Biochemist: Our target is GroES, the bacterial co-chaperonin that caps the GroEL folding chamber, and the design is a 91-residue minibinder.

Target sequence: MSIKPLYDRVVVKRLAAETTSKGGIVIPDKAAEKSTQGEVVAVGDGALLDNGQLRPLSIKVGDRIVFGQYAGSEIKMEGDTYLIIKESDILAVVEQPRAQEKAA

Starting binder sequence: SKDKKLELLVLLITTFLAFKEGLISKKEMRRRLMGLLTPENKKVYRRLARDYKNTEDPYLYKTIEAVLNEDFDLAMEYFEIWKIDNKRRRQ

Structure prediction before any mutation:
Amino acid sequence: MSIKPLYDRVVVKRLAAETTSKGGIVIPDKAAEKSTQGEVVAVGDGALLDNGQLRPLSIKVGDRIVFGQYAGSEIKMEGDTYLIIKESDILAVVEQPRAQEKAA
Amino acid sequence: SKDKKLELLVLLITTFLAFKEGLISKKEMRRRLMGLLTPENKKVYRRLARDYKNTEDPYLYKTIEAVLNEDFDLAMEYFEIWKIDNKRRRQ
């Protein structure tokens, strides 16, 4: 049920990179090929600071994120691809007016 | 179930990562790994090992198998190889 990575690690389910979306010229898509997107499925308790305190992660389960092409370690399981990545390897959180917001 | 497989695999991997990054001691790593080896969890780890035995992740299989045998030093060695191999395959 609950997946709990340690400290500053985040588990991400990789999304299809093709949703670059625009449908027009693909050249920017090739340049963005080195970064991937994923949906956060688990977050750790926080980054351990030098003073021994934990700083909670700003990333939440359900966030859609962009991360570097070589970030973390890749796990393939039953047709899906997951990554275990450090918070520091996350490049961006994608703002999403998703179907859940529409259904509200 | 897939959720349980993912949960246990992530716990195993992140325990090794925490040790390698100096966040926990080797003693604490071994303690956490032993805590994962309940009879119920062992069944799941055996299935995970079988799932990865003949895949692109043979070192993940070897890591899991070594953990099941409580040979955590060997498991760490295979884990290191797995990390290197995993990164290499993505290039």

Where is the site?

Structural biologist: It spans strands and loops of GroES, mainly the N-terminal stretch from M1 to V11 and the region from Q69 to I84, along with L48. All the structures and outcomes here are computed from predicted complexes and their interfaces, not measured.

Biochemist: Each candidate is built on the best design so far, the reference, and compared with it. What comes of changing the binder's L to S at position 11, I to P at position 24 and Q to S at position 91?

Structural biologist: Predicted affinity is about the same, so the starting design remains the reference. Position 11 loses a faint contact with target K4, position 24 still grazes target Y7, and position 91 keeps only a light touch on target Y70.

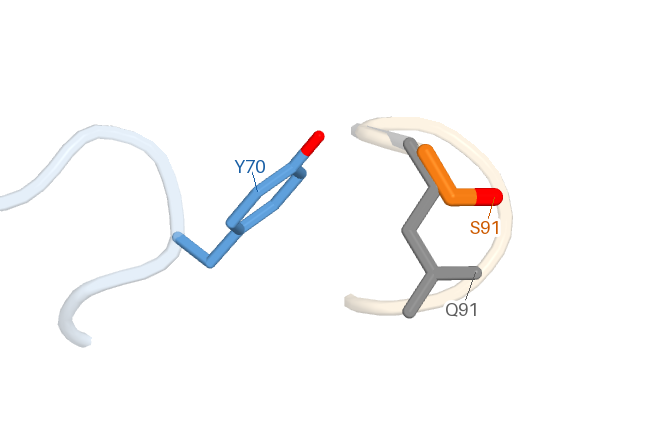
Q to S at position 91 beside target Y70, with the old side chain gray, the new one orange and target residues blue. Only one of the repeated predictions is pictured each time, with dashes for its possible hydrogen bonds; a bond that most other predictions lack is treated as absent in the text.

Biochemist: What about K to R at position 4?

Structural biologist: The score is essentially level, and the mutation is dropped. Neither side chain makes lasting contact with GroES from this spot in helix 1.

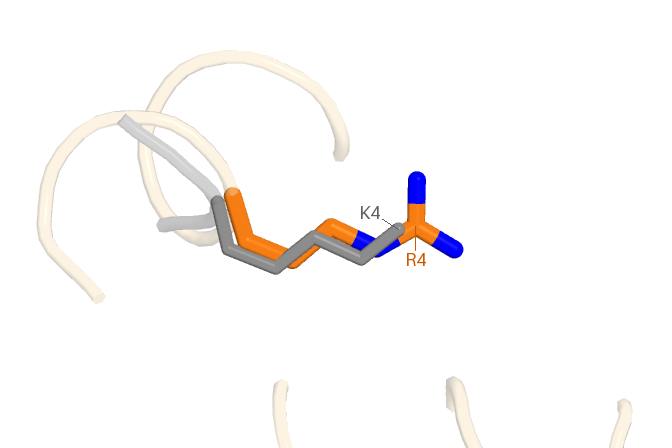
K to R at position 4, with no target residue near enough to draw.

Biochemist: And L to D at position 17?

Structural biologist: This candidate is predicted to bind more tightly and becomes the reference. The leucine in helix 1 only brushes target R9 and I84, whereas aspartate lies against R9 and forms a salt bridge. Pairing with that positive charge probably explains the gain, though binder T14 also picks up a hydrogen bond to the backbone of target L6.

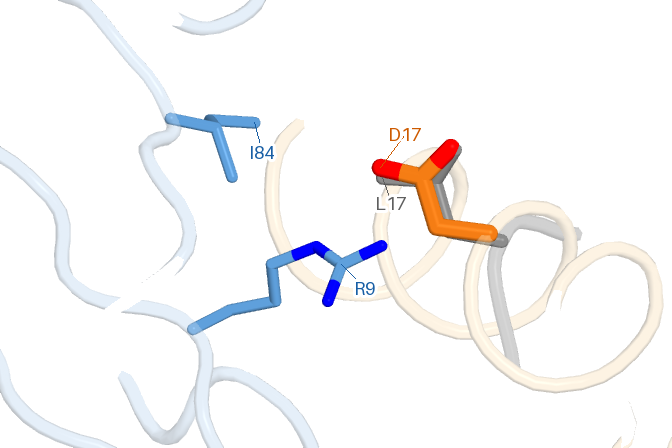
L to D at position 17, with target R9 and I84.

Biochemist: How does N to Y at position 54 fare?

Structural biologist: There is no clear predicted change, so asparagine stays. This loop position has no stable target contact, even with the larger ring.

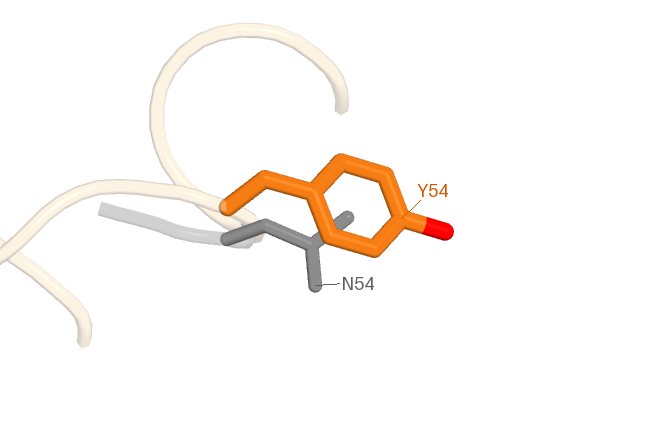
N to Y at position 54, with no target residue close enough to show.

Biochemist: What does D to E at position 3 do?

Structural biologist: It ties with the reference and is not kept. Either acid rests against target M1 from the start of helix 1, so the extra methylene seems to add nothing.

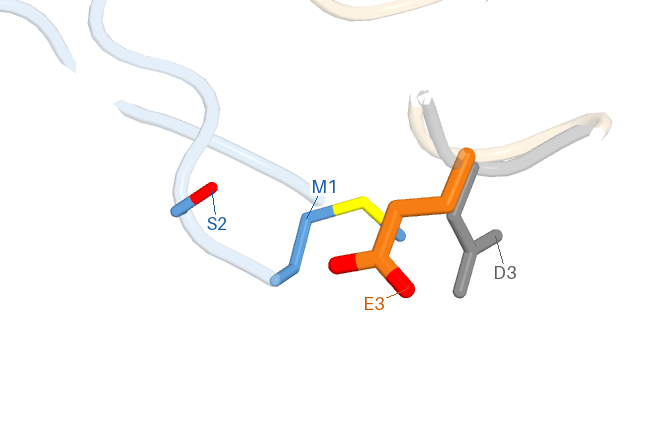
D to E at position 3, with target M1 and S2.

Biochemist: Suppose we combine D to E at position 17 with E to D at position 21.

Structural biologist: Predicted affinity rises, and both mutations enter the reference. These helix 1 acids each keep a salt bridge to target R9. The shorter D21 loses one to target K86 and sits near the like charge of target D8, so the contacts do not explain the gain.

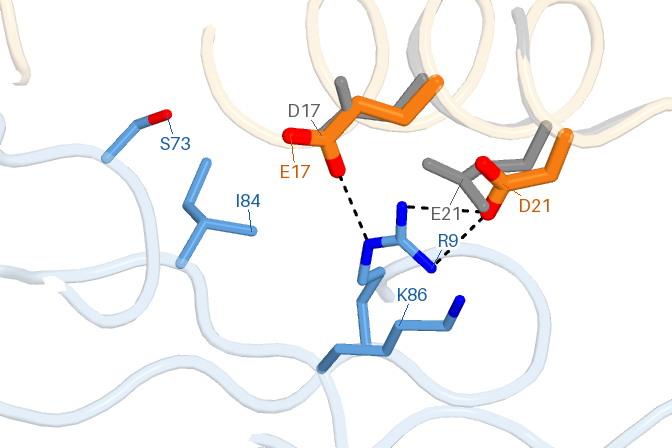
D to E at position 17 and E to D at position 21, with target R9, S73, I84 and K86.

Biochemist: What about D to E at position 21, M to K at position 34 and I to K at position 81?

Structural biologist: Together they are neutral by the score, and none is retained. Binder E21 regains the bridge to target K86 while staying near target R9 and D8. Positions 34 and 81, in helices 2 and 5, have no persistent target contact before or after. An added salt bridge does not guarantee a better candidate.

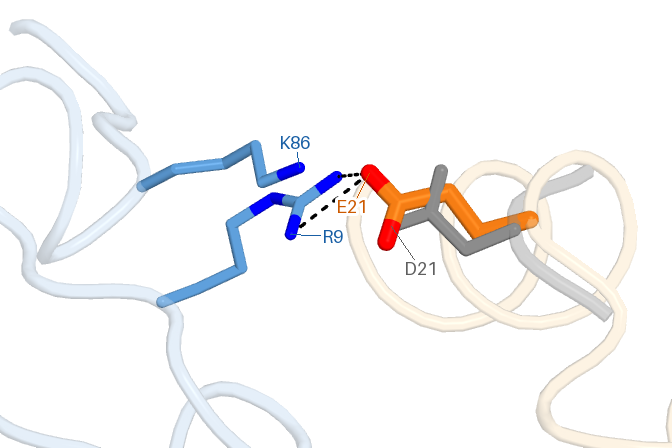
D to E at position 21, with target R9 and K86.

Biochemist: And D to E at position 3, on the present reference?

Structural biologist: Predicted affinity hardly moves, so aspartate remains. Glutamate reaches target M1, which aspartate does not reliably do in this background, but binder K2 loses its hydrogen bond to target Y82.

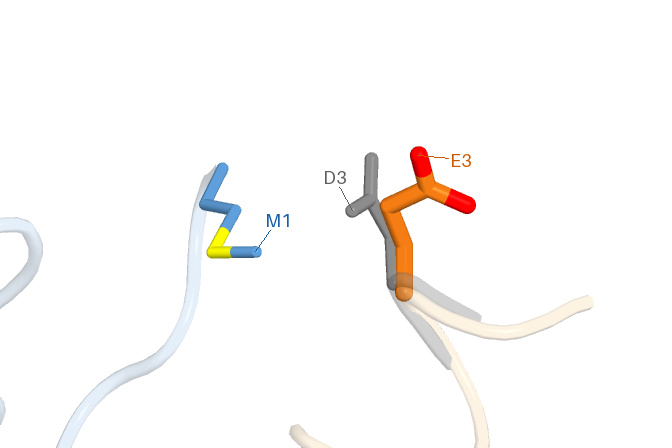
D to E at position 3, beside target M1.

Biochemist: How about I to T at position 24?

Structural biologist: It is expected neither to help nor to hurt, and the reference stands. The smaller threonine only skims target Y7, where isoleucine sits against it, suggesting that this loop contact contributes little.

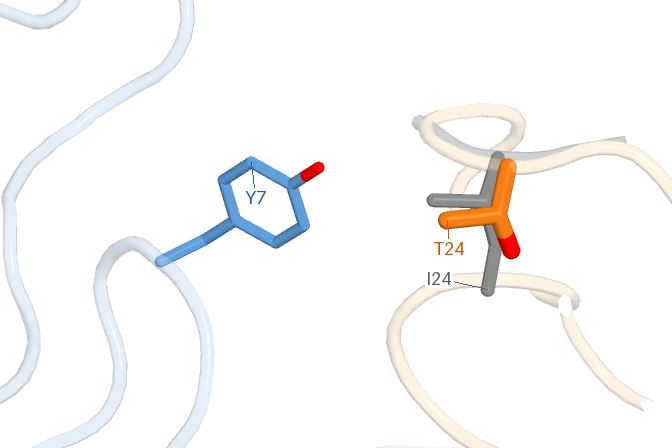
I to T at position 24, beside target Y7.

Biochemist: What happens with E to D at position 17?

Structural biologist: The candidate is about even with the reference, which keeps glutamate. Both acids contact target R9 and form the salt bridge, so charge appears to matter more here than length.

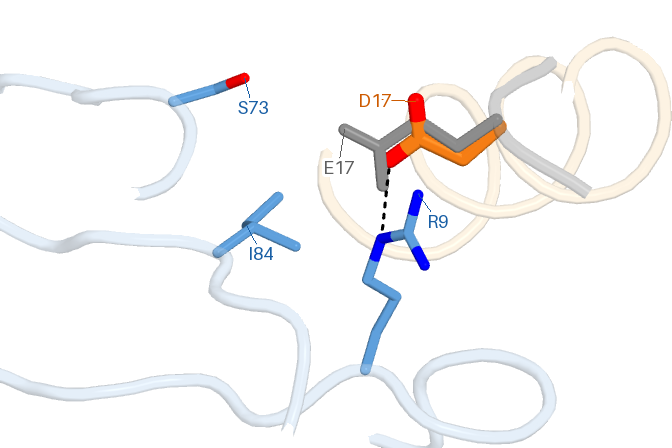
E to D at position 17, with target R9, S73 and I84.

Biochemist: And D to S at position 21?

Structural biologist: That is a predicted loss, so aspartate stays. Serine removes the like charge near target D8, but gives up the salt bridge to target R9 and scarcely reaches it. The attraction apparently outweighs the repulsion.

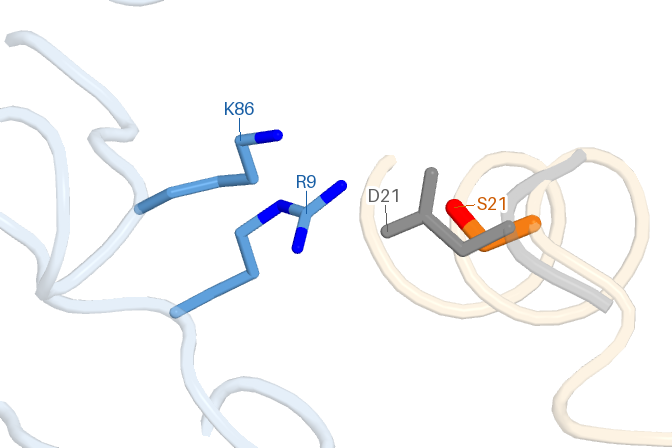
D to S at position 21, with target R9 and K86.

Biochemist: What does R to I at position 90 do?

Structural biologist: Predicted affinity falls, and the mutation is discarded. From helix 5, arginine lies against target Y70 and hydrogen bonds to the backbone of target Q69, A71 and G72. Isoleucine contacts target Y70 and E74, but its side chain cannot donate hydrogen bonds, which is the likely cost.

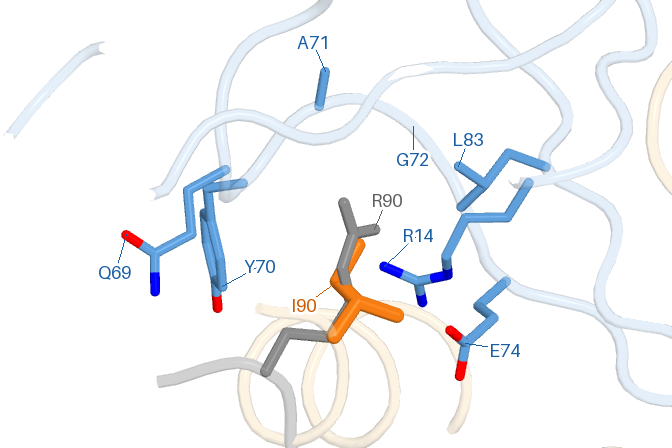
R to I at position 90, with target residues including Q69, Y70, A71, G72 and E74.

Biochemist: How does T to W at position 14 fare?

Structural biologist: It is predicted to bind far more weakly and is not kept. Threonine, in helix 1, fits against target P5, L6 and R9 and hydrogen bonds to that leucine's backbone. Tryptophan extends to target I3, K4, V11 and I84 but loses the bond. Binder V10 also loses contact with target P5, and binder E17 its packing against target R9, so the bulky ring probably disturbs a close fit.

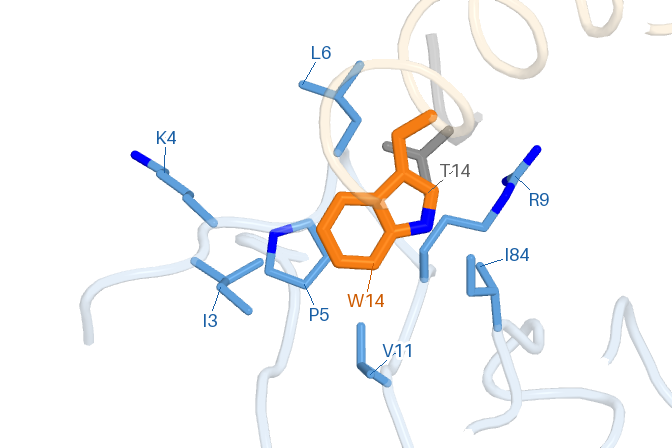
T to W at position 14, with target I3, K4, P5, L6, R9, V11 and I84.

Biochemist: What about K to L at position 5 with E to K at position 17?

Structural biologist: The predicted loss is large, and the reference holds. In the reference, binder K5 in helix 1 lies against target M77 and pairs with target E78, while binder E17 pairs with target R9. The candidate cannot be placed reliably, so its contacts are unknown. Removing both charge pairs and putting lysine near arginine is a plausible cause, but neither mutation can be singled out.

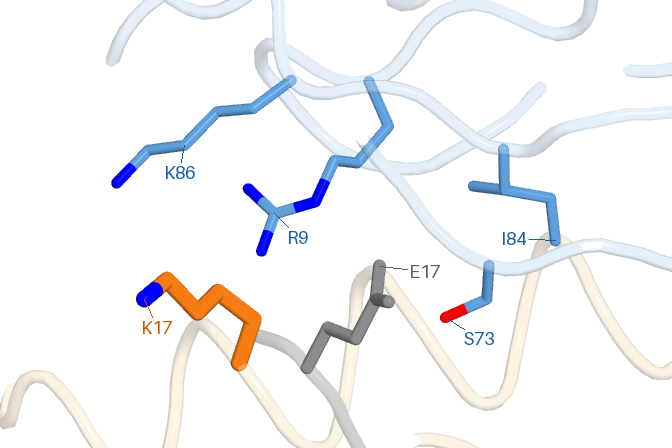
E to K at position 17, laid onto the reference's pose, with target R9, S73, I84 and K86.

Biochemist: And R to W at position 90?

Structural biologist: This is expected to hurt, so arginine remains. Tryptophan spreads across target R14, K34, F67, Q69, Y70 and L83, yet makes none of arginine's backbone hydrogen bonds. As with isoleucine, packing seems unable to replace them.

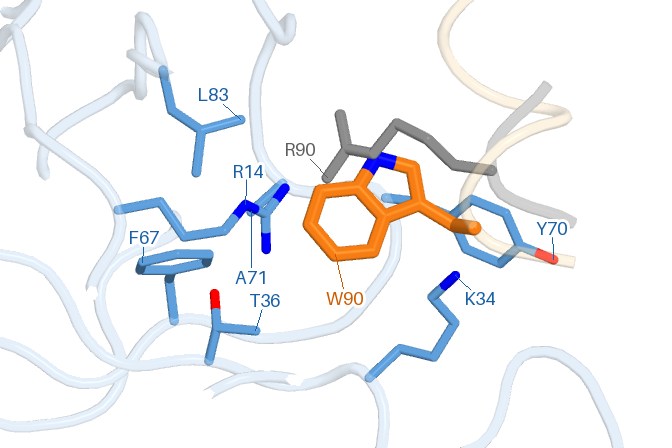
R to W at position 90, with target residues including R14, K34, F67, Y70 and L83.

Biochemist: What comes of L to F at position 23, I to M at position 24 and K to R at position 27?

Structural biologist: The candidate is superior by the score and becomes the reference. In the binder's loop, F23 meets target Y7 and L48 just as leucine does, while M24 trades isoleucine's packing against target Y7 for glancing contact with target L6 and Y7. Position 27, in helix 2, has no regular target partner either way. An aromatic ring may suit the tyrosine and leucine surface better, but no candidate isolates that mutation.

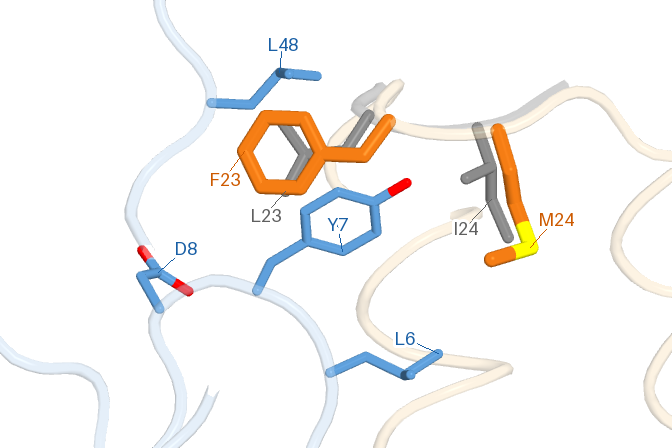
L to F at position 23 and I to M at position 24, with target L6, Y7, D8 and L48.

Biochemist: How about M to R at position 24?

Structural biologist: Predicted affinity drops, and methionine stays. Arginine actually makes fuller contact with target Y7, so the contacts do not account for the loss. Its charge may be poorly accommodated there.

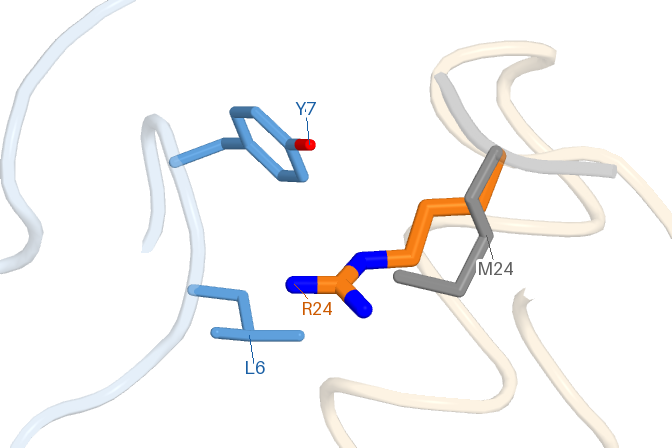
M to R at position 24, with target L6 and Y7.

Biochemist: And T to D at position 14, E to Y at position 17 and E to D at position 56?

Structural biologist: That combination is inferior by the score and is set aside. Binder D14 keeps the hydrogen bond to the backbone of target L6 but loses contact with target I84. Binder Y17 meets target R9 and I84 and hydrogen bonds to target S73, without the salt bridge. Loop position 56 loses a marginal contact with target K76. The missing bridge may contribute, though the effects cannot be separated.

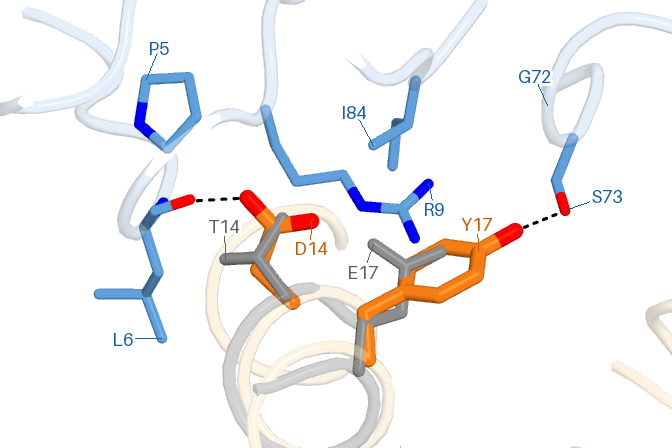
T to D at position 14 and E to Y at position 17, with target P5, L6, R9, G72, S73 and I84.

Biochemist: Which design is best overall?

Structural biologist: The one carrying L to E at position 17, E to D at position 21, L to F at position 23, I to M at position 24 and K to R at position 27. It is predicted to bind far more tightly than the start, and its interface is modelled with confidence.

Final binder sequence: SKDKKLELLVLLITTFEAFKDGFMSKREMRRRLMGLLTPENKKVYRRLARDYKNTEDPYLYKTIEAVLNEDFDLAMEYFEIWKIDNKRRRQ

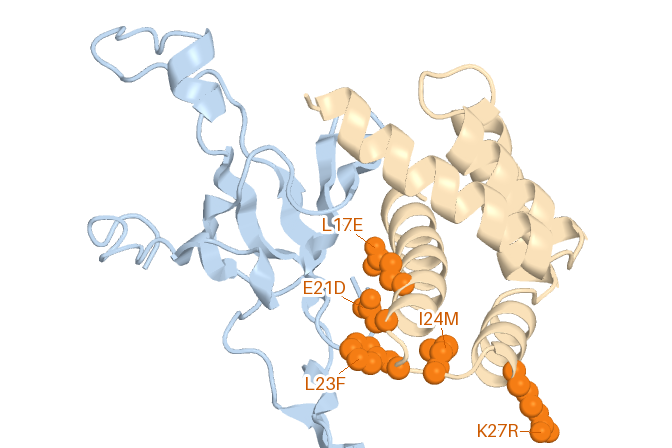
The whole final complex, with GroES pale blue, the binder pale orange and side chains that differ from the start as orange spheres.

Biochemist: So what does this target want from a binder?

Structural biologist: The predictions favor acids at binder positions 17 and 21, both paired with target R9. They also favor a compact threonine at 14, bonded to the backbone of target L6, and arginine at 90, bonded to the backbone around target A71 and G72. A hydrophobic residue at 23 covers target Y7 and L48, with phenylalanine supported only as part of a combination.

The modelled interface also rests on binder L6, L9, V10 and I13, which cover a hydrophobic surface including target I3, V11, I75, M77 and I84. Binder K2 and K5 pair with target D80 and E78, although none of these positions is varied alone.

The predictions argue against removing the acids facing target R9, or placing tryptophan at binder position 14, arginine at 24 or a hydrophobic side chain at 90. On this surface, they favor keeping well-placed polar bonds over trading them for broader contact.